# Side-chain substitutions in a minibinder against HycI

The binder covers a surface of the bacterial hydrogenase maturation peptidase HycI where loops present phenylalanine, valine and leucine side chains beside helices bearing arginines. The binder, a 94-residue miniprotein, meets this surface mainly with its fourth and fifth helices.

Target sequence: MARGIPAPFGRDSVRGVRVCHGKEGVVTESGKREPRHTAENPGCGNPPTAEAILAAAEAGARGGNVVFCVGSVLRGDDAAGPLLARHLEEKPVEGWTVVDGGQTPENDLGYLRRLAPHRLLLVDAAAMGLDPGTVRRLRPQDVAVQSLITTHTLPITYLLEELAQMCNEVVFLGIQPLSTAFFDPVSDSVRKAVEGIYRDIAAGGNFEMYPYVNM

Starting binder sequence: PNLRAKVIRELEKALAESKDPKRRAALKKVISELKKIGPSVENIEDLIRTFNSEQLKVFGKAMMSLAEKGVDTEEARQVWDAVNEQAMDLLLAQ

Folding the sequences together gives this model.
């Protein structure tokens, strides 16, 4: 199986770490946040630096649940992961942190290690030979099948091995695409699948209803 | 030449080769709008935010053609980010 096509212009997802936690607190977009002004004494106190804001966000997310979204908004149904990430950014779910890995998810592994999630849900479009929009759980042995189209720059098996070392539980949901051609639309069936996964996360994150891909 | 000029050249090349009326209309519109703005990345980013799907597609393909020819500058990367952001916004609007 050929690896996925690299993103044009060498951009990666870590340029703007997206941290969305479903509780009140520091919210980071593109990895930046204006320092809060504390009032007294310090109101005389120094405002937090960007580094301090990011460290607080990481501390709040440590040991929790993570949704790791992979894909490209420019490649039809390969936008499934990014679309889910955007929904979670707009309507956060308590206990869940979204990480939008884009087309180079390997660049987020350092951040994910610092989070040390209890549980990680990986979401990616995967060509499984099923009807478009079908969602299946994928195990490492399922990914070794050459018909699966996964990450764009790194074999998905390497990604799964790294994730398994840093999390107590990894669940990989693959969404069958209709088309991943450049600038093709996102199909209705994949949009519905993404909405379904969002609802399952919001309902407590039980993914046992999704069958394993047949092997 | 600056990035705007390079993109215009790619779009004009695509227009010369295109027979599809819908694609030709988008190419003509995008070329016209690019010629009206200054060459700064910010001006190009602002223009991209106004693109519909067909306009974004022809612009994006011109950028991909430049990447294939070895263009990889910070300006090109910033413009490509704007293409991705507009693509997401168009997806969400549906």
């Amino acid at each position: 199986m050929a690896r996925g096509i690299p993103a044009p212009f060498g951009r990666d997802s870590v340029r703007g770490v997206r941290v969305c936690h479903g509780k009140e607190g520091v919210v980071t977009e593109s990895g930046k946040r204006e320092p809060r002004h504390t009032a007294e004494n310090p109101g005389c106190g120094n405002p937090p630096t960007a580094e301090a804001i990011l460290a607080a966000a990481e501390a709040g997310a440590r040991g929790g649940n993570v949704v790791f979204c992979v894909g490209s908004v420019l490649r039809g149904d390969d936008a499934a992961g990014p679309l889910l990430a955007r929904h979670l950014e707009e309507k956060p779910v308590e206990g869940w942190t979204v990480v939008d890995g884009g087309q180079t998810p390997e660049n987020d592994l350092g951040y994910l290690r610092r989070l040390a999630p209890h549980r990680l849900l990986l979401v990616d479009a995967a060509a499984m030979g099923l009807d478009p929009g079908t969602v299946r759980r994928l195990r490492p042995q399922d990914v070794a099948v050459q018909s699966l189209i996964t990450t764009h720059t790194l074999p998905i098996t390497y990604l799964l091995e790294e994730l398994a070392q840093m999390c107590n539980e990894v669940v990989f949901l693959g969404i069958q695409p209709l088309s991943t051609a450049f600038f093709d639309p996102v199909s209705d069936s994949v949009r519905k699948a993404v909405e379904g996964i969002y609802r399952d996360i919001a309902a407590g994150g039980n993914f046992e209803m999704y069958p394993y891909v047949n092997m | 030449p600056n990035l705007r000029a390079k993109v215009i050249r790619e779009l004009e090349k695509a227009l010369a080769e295109s027979k599809d009326p819908k694609r030709r209309a988008a190419l003509k519109k995008v070329i016209s709008e690019l010629k009206k703005i200054g060459p700064s990345v910010e001006n190009i980013e602002d223009l991209i935010r106004t693109f519909n799907s067909e306009q974004l597609k022809v612009f994006g393909k011109a950028m991909m053609s430049l990447a294939e020819k070895g263009v990889d500058t910070e300006e090109a990367r910033q413009v490509w980010d704007a293409v991705n952001e507009q693509a997401m916004d168009l997806l969400l609007a549906q």

Initially, helix 4 lies against target P8, F9, F182 and F183, while helix 5 runs from target F9 past V73 and L74 to L83, R86, V186 and R191. All structures and effects described here are computed predictions, untested by experiment. Each variant is compared with the working design, the best sequence up to that point.

## A76E + R77Q + M88L + L91V

These four helix 5 substitutions reduce predicted binding. Binder L88 keeps target V73 and R86 but loses methionine's contacts with P82 and L83, and binder E76 leaves target F9. Binder Q77 and V91 retain their partners. Poorer nonpolar coverage may be responsible, although the binder also shifts and no substitution is isolated.

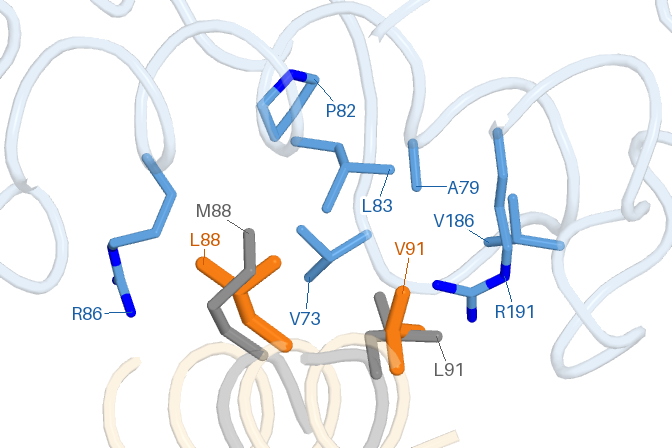
M88L and L91V near target P82, L83, R86 and V186, with old side chains gray, new ones orange and target residues blue. The close-ups each come from a single predicted structure, whose polar contacts are dashed; the text follows the consensus of the predictions, so the two can differ.

## M64F

With M64F in helix 4, predicted binding is essentially unchanged. The methionine rests on target F182, whereas the phenylalanine meets target I5 and P8, apparently exchanging one hydrophobic contact for another of similar value. The working design keeps methionine.

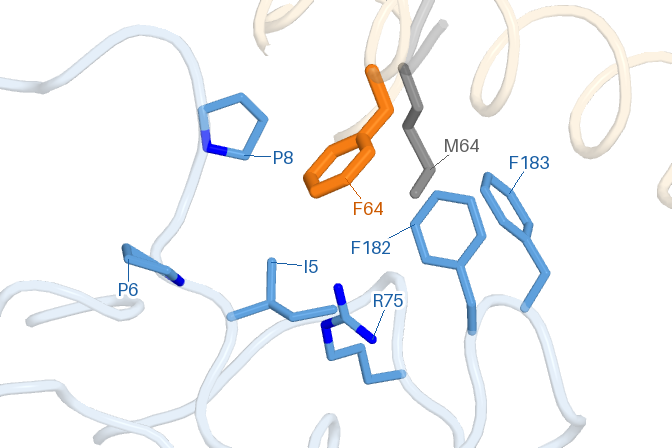
M64F with target I5, P8 and F182.

## A67V

A67V, also in helix 4, comes out about level in the prediction and is not retained. Valine touches target P8 and F9 just as alanine does, so its extra bulk finds no new partner. Elsewhere, binder M63 loses target F9, and binder E85 loses its salt bridge to target R18.

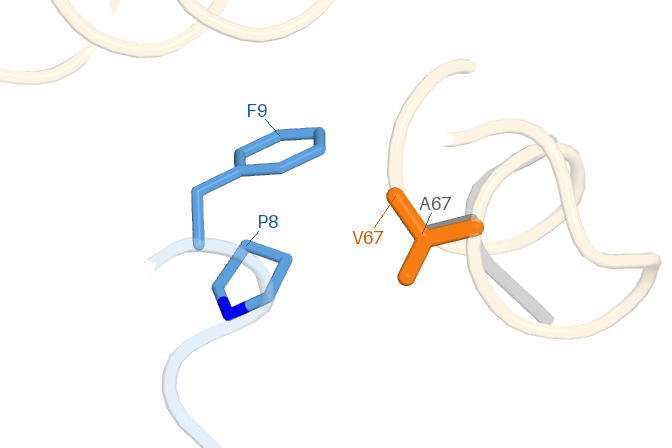
A67V beside target P8 and F9.

## M63I

The predicted effect of M63I is neutral, and the working design stays the same. Either side chain reaches target F9 from helix 4, suggesting that this contact tolerates branching without benefiting from it.

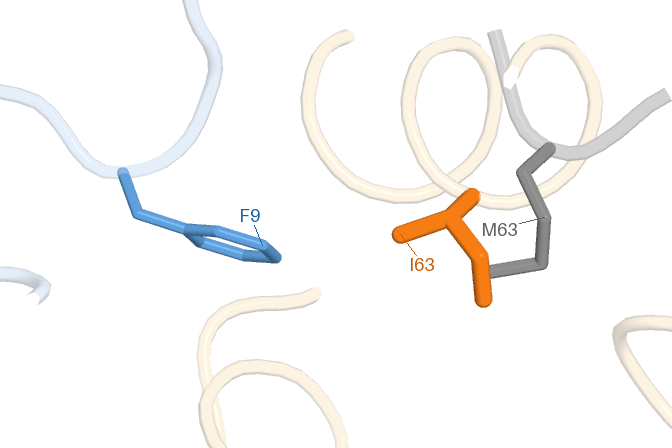
M63I beside target F9.

## R77K + W80H + L91H + L92Q

Together, these helix 5 substitutions greatly reduce predicted binding. In the working design, binder W80 covers target P8, F9 and L74, while binder L91 and L92 lie against target V186 and R86. More polar replacements plausibly weaken this packing, but the variant cannot be placed reliably on the target, so its contacts are unknown.

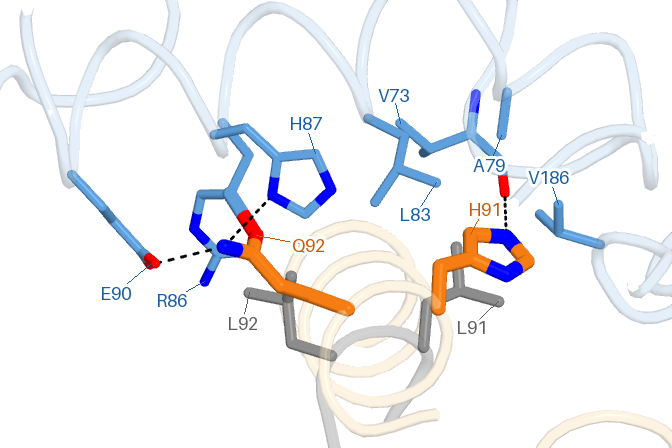
L91H and L92Q with target L83, R86 and V186.

## V71L + R77K + L91F

This combination falls far behind in the prediction and yields no dependable binding geometry. Beforehand, binder loop residue V71 only grazes target F9, binder R77 lies against that ring, and binder L91 contacts target V186. An aromatic ring may fit poorly at position 91, but R77K, shared with the preceding variant, could also contribute.

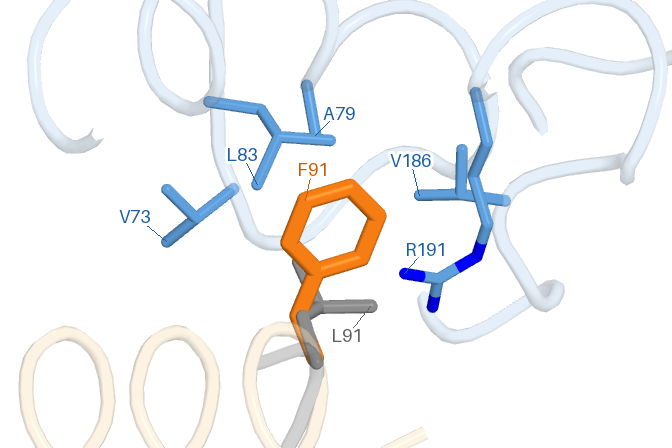
L91F overlaid on the working design's pose, near target V73, L83 and V186.

## L92E

On its own, L92E has a negative predicted effect. At this position near the end of helix 5, glutamate preserves leucine's contact with target R86 and adds a salt bridge to it, but also approaches target E90. Repulsion between the acids, and the cost of removing water from a charge, may outweigh the new pairing.

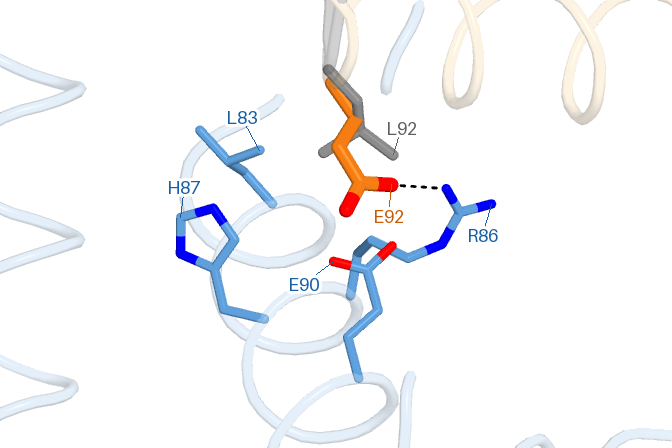
L92E with target R86, H87 and E90.

## N84E

N84E, midway along helix 5, improves predicted binding and enters the working design. Glutamate lies against target V73 and L74 as asparagine does, so the local contacts do not explain the gain. Small adjustments elsewhere may matter: binder K61 and V83 now reach target F183, and binder Q94 reaches target R191, although binder E85 loses its salt bridge to target R86.

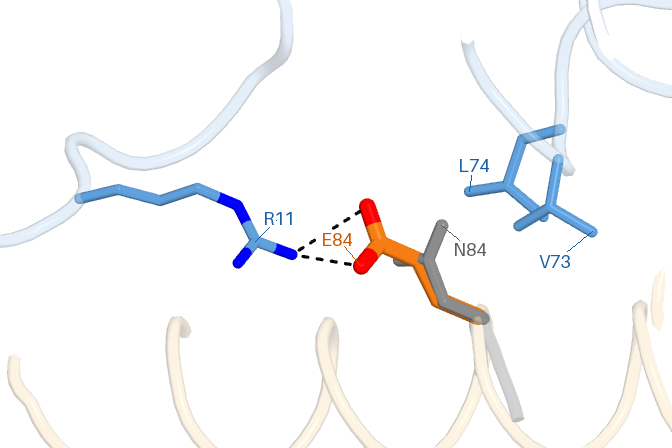
N84E with target R11, V73 and L74.

## E84R + D89S + L91F

The predicted effect of these helix 5 substitutions is strongly negative. Binder R84 still touches target V73 and L74 but reverses the charge near an arginine-rich surface, and binder S89 gives up a marginal contact with target R86. Binder F91 keeps target V186 while trading L83 for V73. The binder shifts, with its M63 and A67 leaving target F9. Charge reversal and added bulk are both plausible causes.

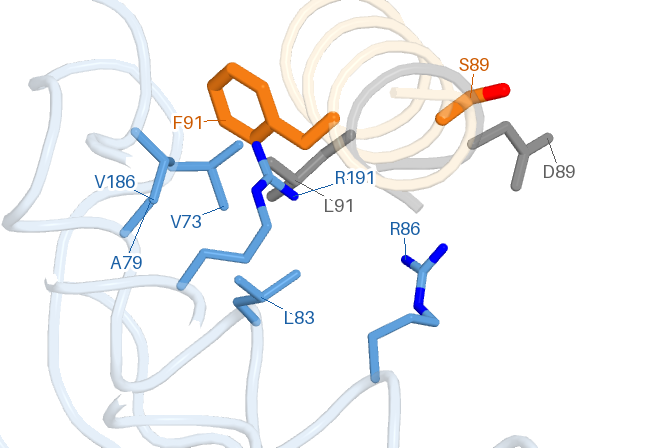
L91F and D89S with target V73, L83, R86 and V186.

## A67G + E84H + M88F + L92E

This variant comes out behind in the prediction. Binder H84 adds a hydrogen bond to target S13 and contact with R15, but binder F88 lacks methionine's contacts with target P82 and L83, and binder G67 scarcely reaches target F9. Binder E92 again pairs with target R86 close to E90. The new contacts seem insufficient to offset lost packing and less suitable charges.

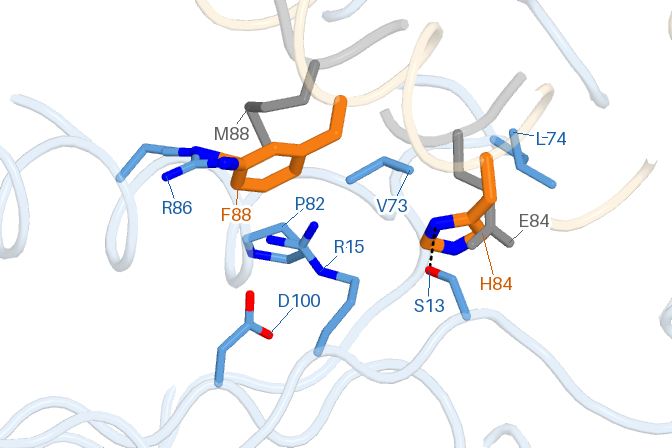
M88F and E84H with target S13, R15, V73, P82 and R86.

## G60V + A87R + L92E

Predicted binding is improved by this set, and all three substitutions are carried forward. Binder G60 and A87 previously make little contact. Now V60, in helix 4, meets target F182 and F183, while R87, in helix 5, lies along target V73, L74 and F183 and hydrogen-bonds to the backbones of V73, F183 and D184. Arginine suits such loops because its long stem can pack while its tip donates hydrogen bonds.

The binder shifts, with helix 4 gaining contacts at target F182 and losing them at F9. Since L92E alone is unfavorable in an earlier background, the gain probably arises at position 60, position 87 or both.

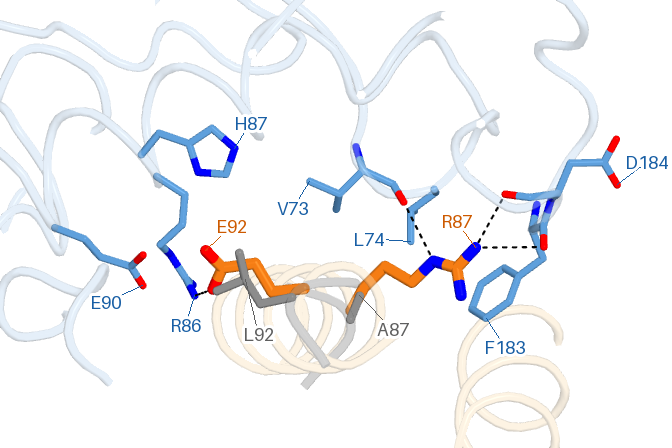
A87R and L92E with target V73, R86, E90, F183 and D184.

## L56I + E84R + L91E

These substitutions sharply reduce predicted binding, leaving no trustworthy model of the complex. In the working design, binder L56, E84 and L91 touch target F183, V73 and V186, respectively. Placing a carboxylate in the largely nonpolar site of L91 is probably costly, and the charge reversal at position 84 may add to the penalty.

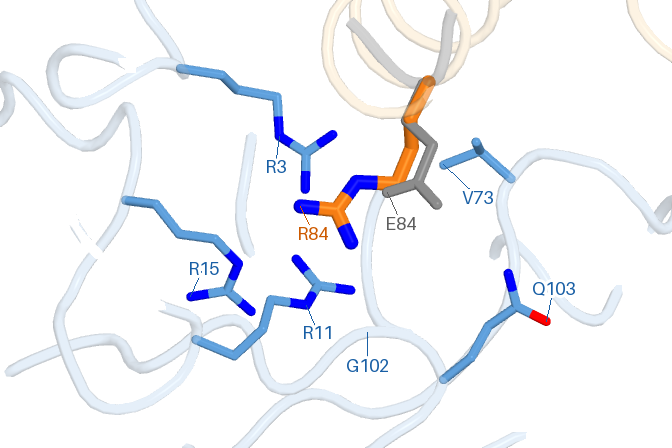
E84R overlaid on the working design's pose, near target R3, R11, R15 and V73.

## S53V + K61E + M63F + L90Q

This variant comes out ahead in the prediction and becomes the working design. Contacts at the substituted positions offer no explanation: in helix 4, residue 53 still skims target F183 and residue 61 still meets target F182, while binder residues 63 and 90 remain without stable partners. The benefit may come from a repositioning that brings binder M64, R77 and W80 onto target I5, F9 and L74, respectively, although binder R87 loses its hydrogen bond to target V73.

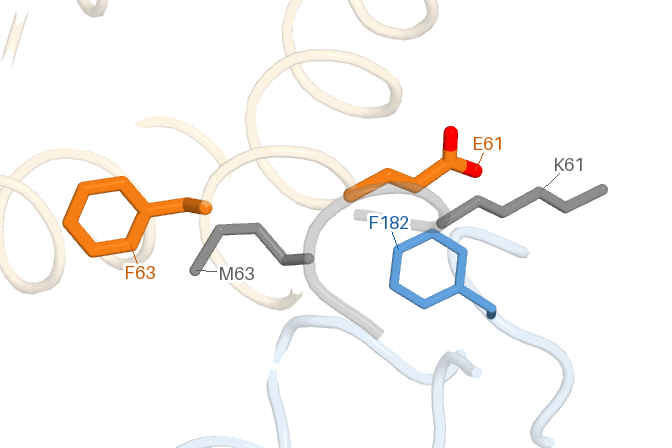
K61E and M63F with target F182.

## E45Q + W80I + L91W

Predicted binding drops steeply with these substitutions. Binder I80 loses tryptophan's contact with target L74, and binder W91 exchanges target P185 for A79 while keeping V73 and V186. Binder R77 also leaves target F9. Residue 45, in helix 3, has no lasting target contact in either form, so the altered side-chain sizes in helix 5 are the likelier cause.

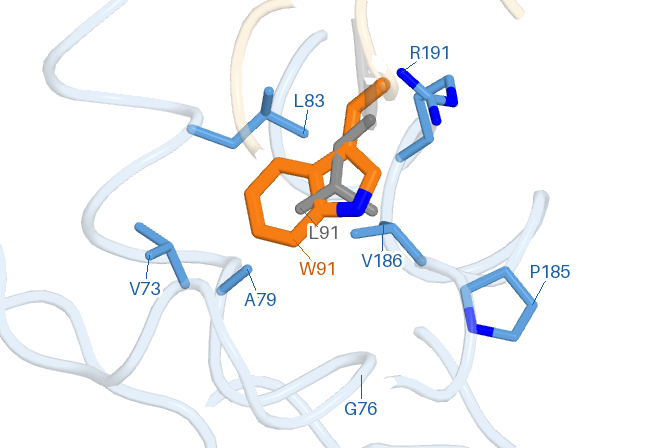
L91W with target V73, A79, P185 and V186.

## V60T + E74N + R77D

This combination leaves predicted binding about the same and is not adopted. Binder T60, similar in shape to valine, preserves contact with target F182 and F183, and binder D77 still touches target F9. Binder N74 loses glutamate's salt bridge to target R15, but binder E84 forms one instead, which may compensate.

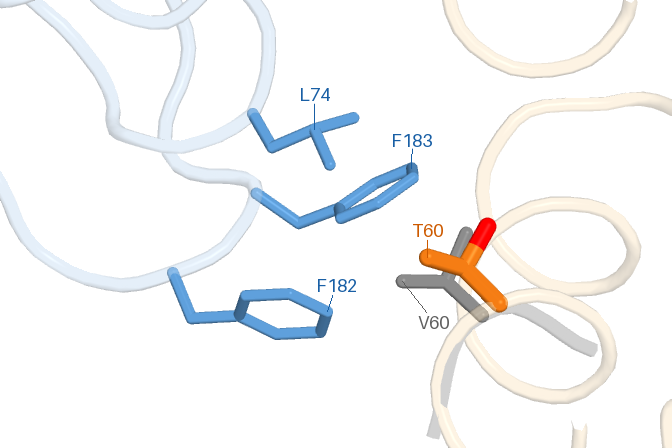
V60T with target L74, F182 and F183.

## The resulting design and what the predictions favor

The best design carries S53V + G60V + K61E + M63F + N84E + A87R + L90Q + L92E. Its interface is confidently modelled, and its predicted binding is greatly improved over the start.

Final binder sequence: PNLRAKVIRELEKALAESKDPKRRAALKKVISELKKIGPSVENIEDLIRTFNVEQLKVFVEAFMSLAEKGVDTEEARQVWDAVEEQRMDQLEAQ

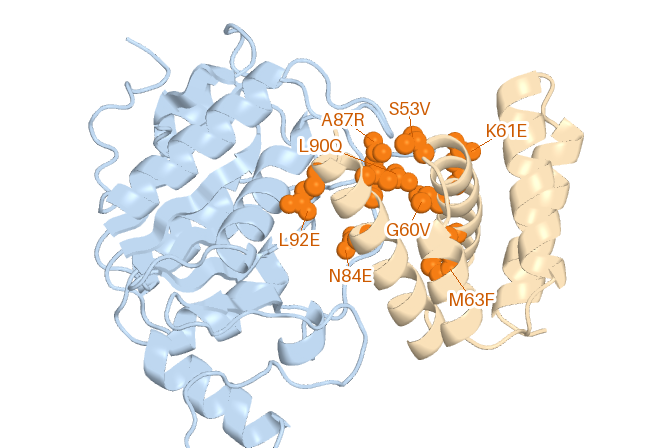
The final complex, with the target pale blue, the binder pale orange and side chains that differ from the start as orange spheres.

The predictions favor a binder that covers the target's hydrophobic loops from both helices. In helix 4, L56, K57, V60 and E61 engage the target's F182–F183 pair, with a compact branched side chain apparently suiting position 60. The single hydrophobic replacements at positions 63, 64 and 67 bring no advantage.

In helix 5, the favored pattern is tryptophan at 80 against target L74, glutamate at 84, arginine at 87 bonding to the target backbone, flexible methionine at 88 against target P82 and L83, and leucine at 91 against target V186. Binder acids at 74, 85 and 89 complement target R15 and R86. Of these preferences, only glutamate at 84 rests on an isolated substitution.

The predictions argue against replacing binder W80, M88 or L91, or placing arginine at 84, although each change appears only in combination with others. They also discourage adding a salt bridge without regard to neighboring charges: binder E92, close to target E90, remains in the best design yet reduces predicted binding when introduced alone.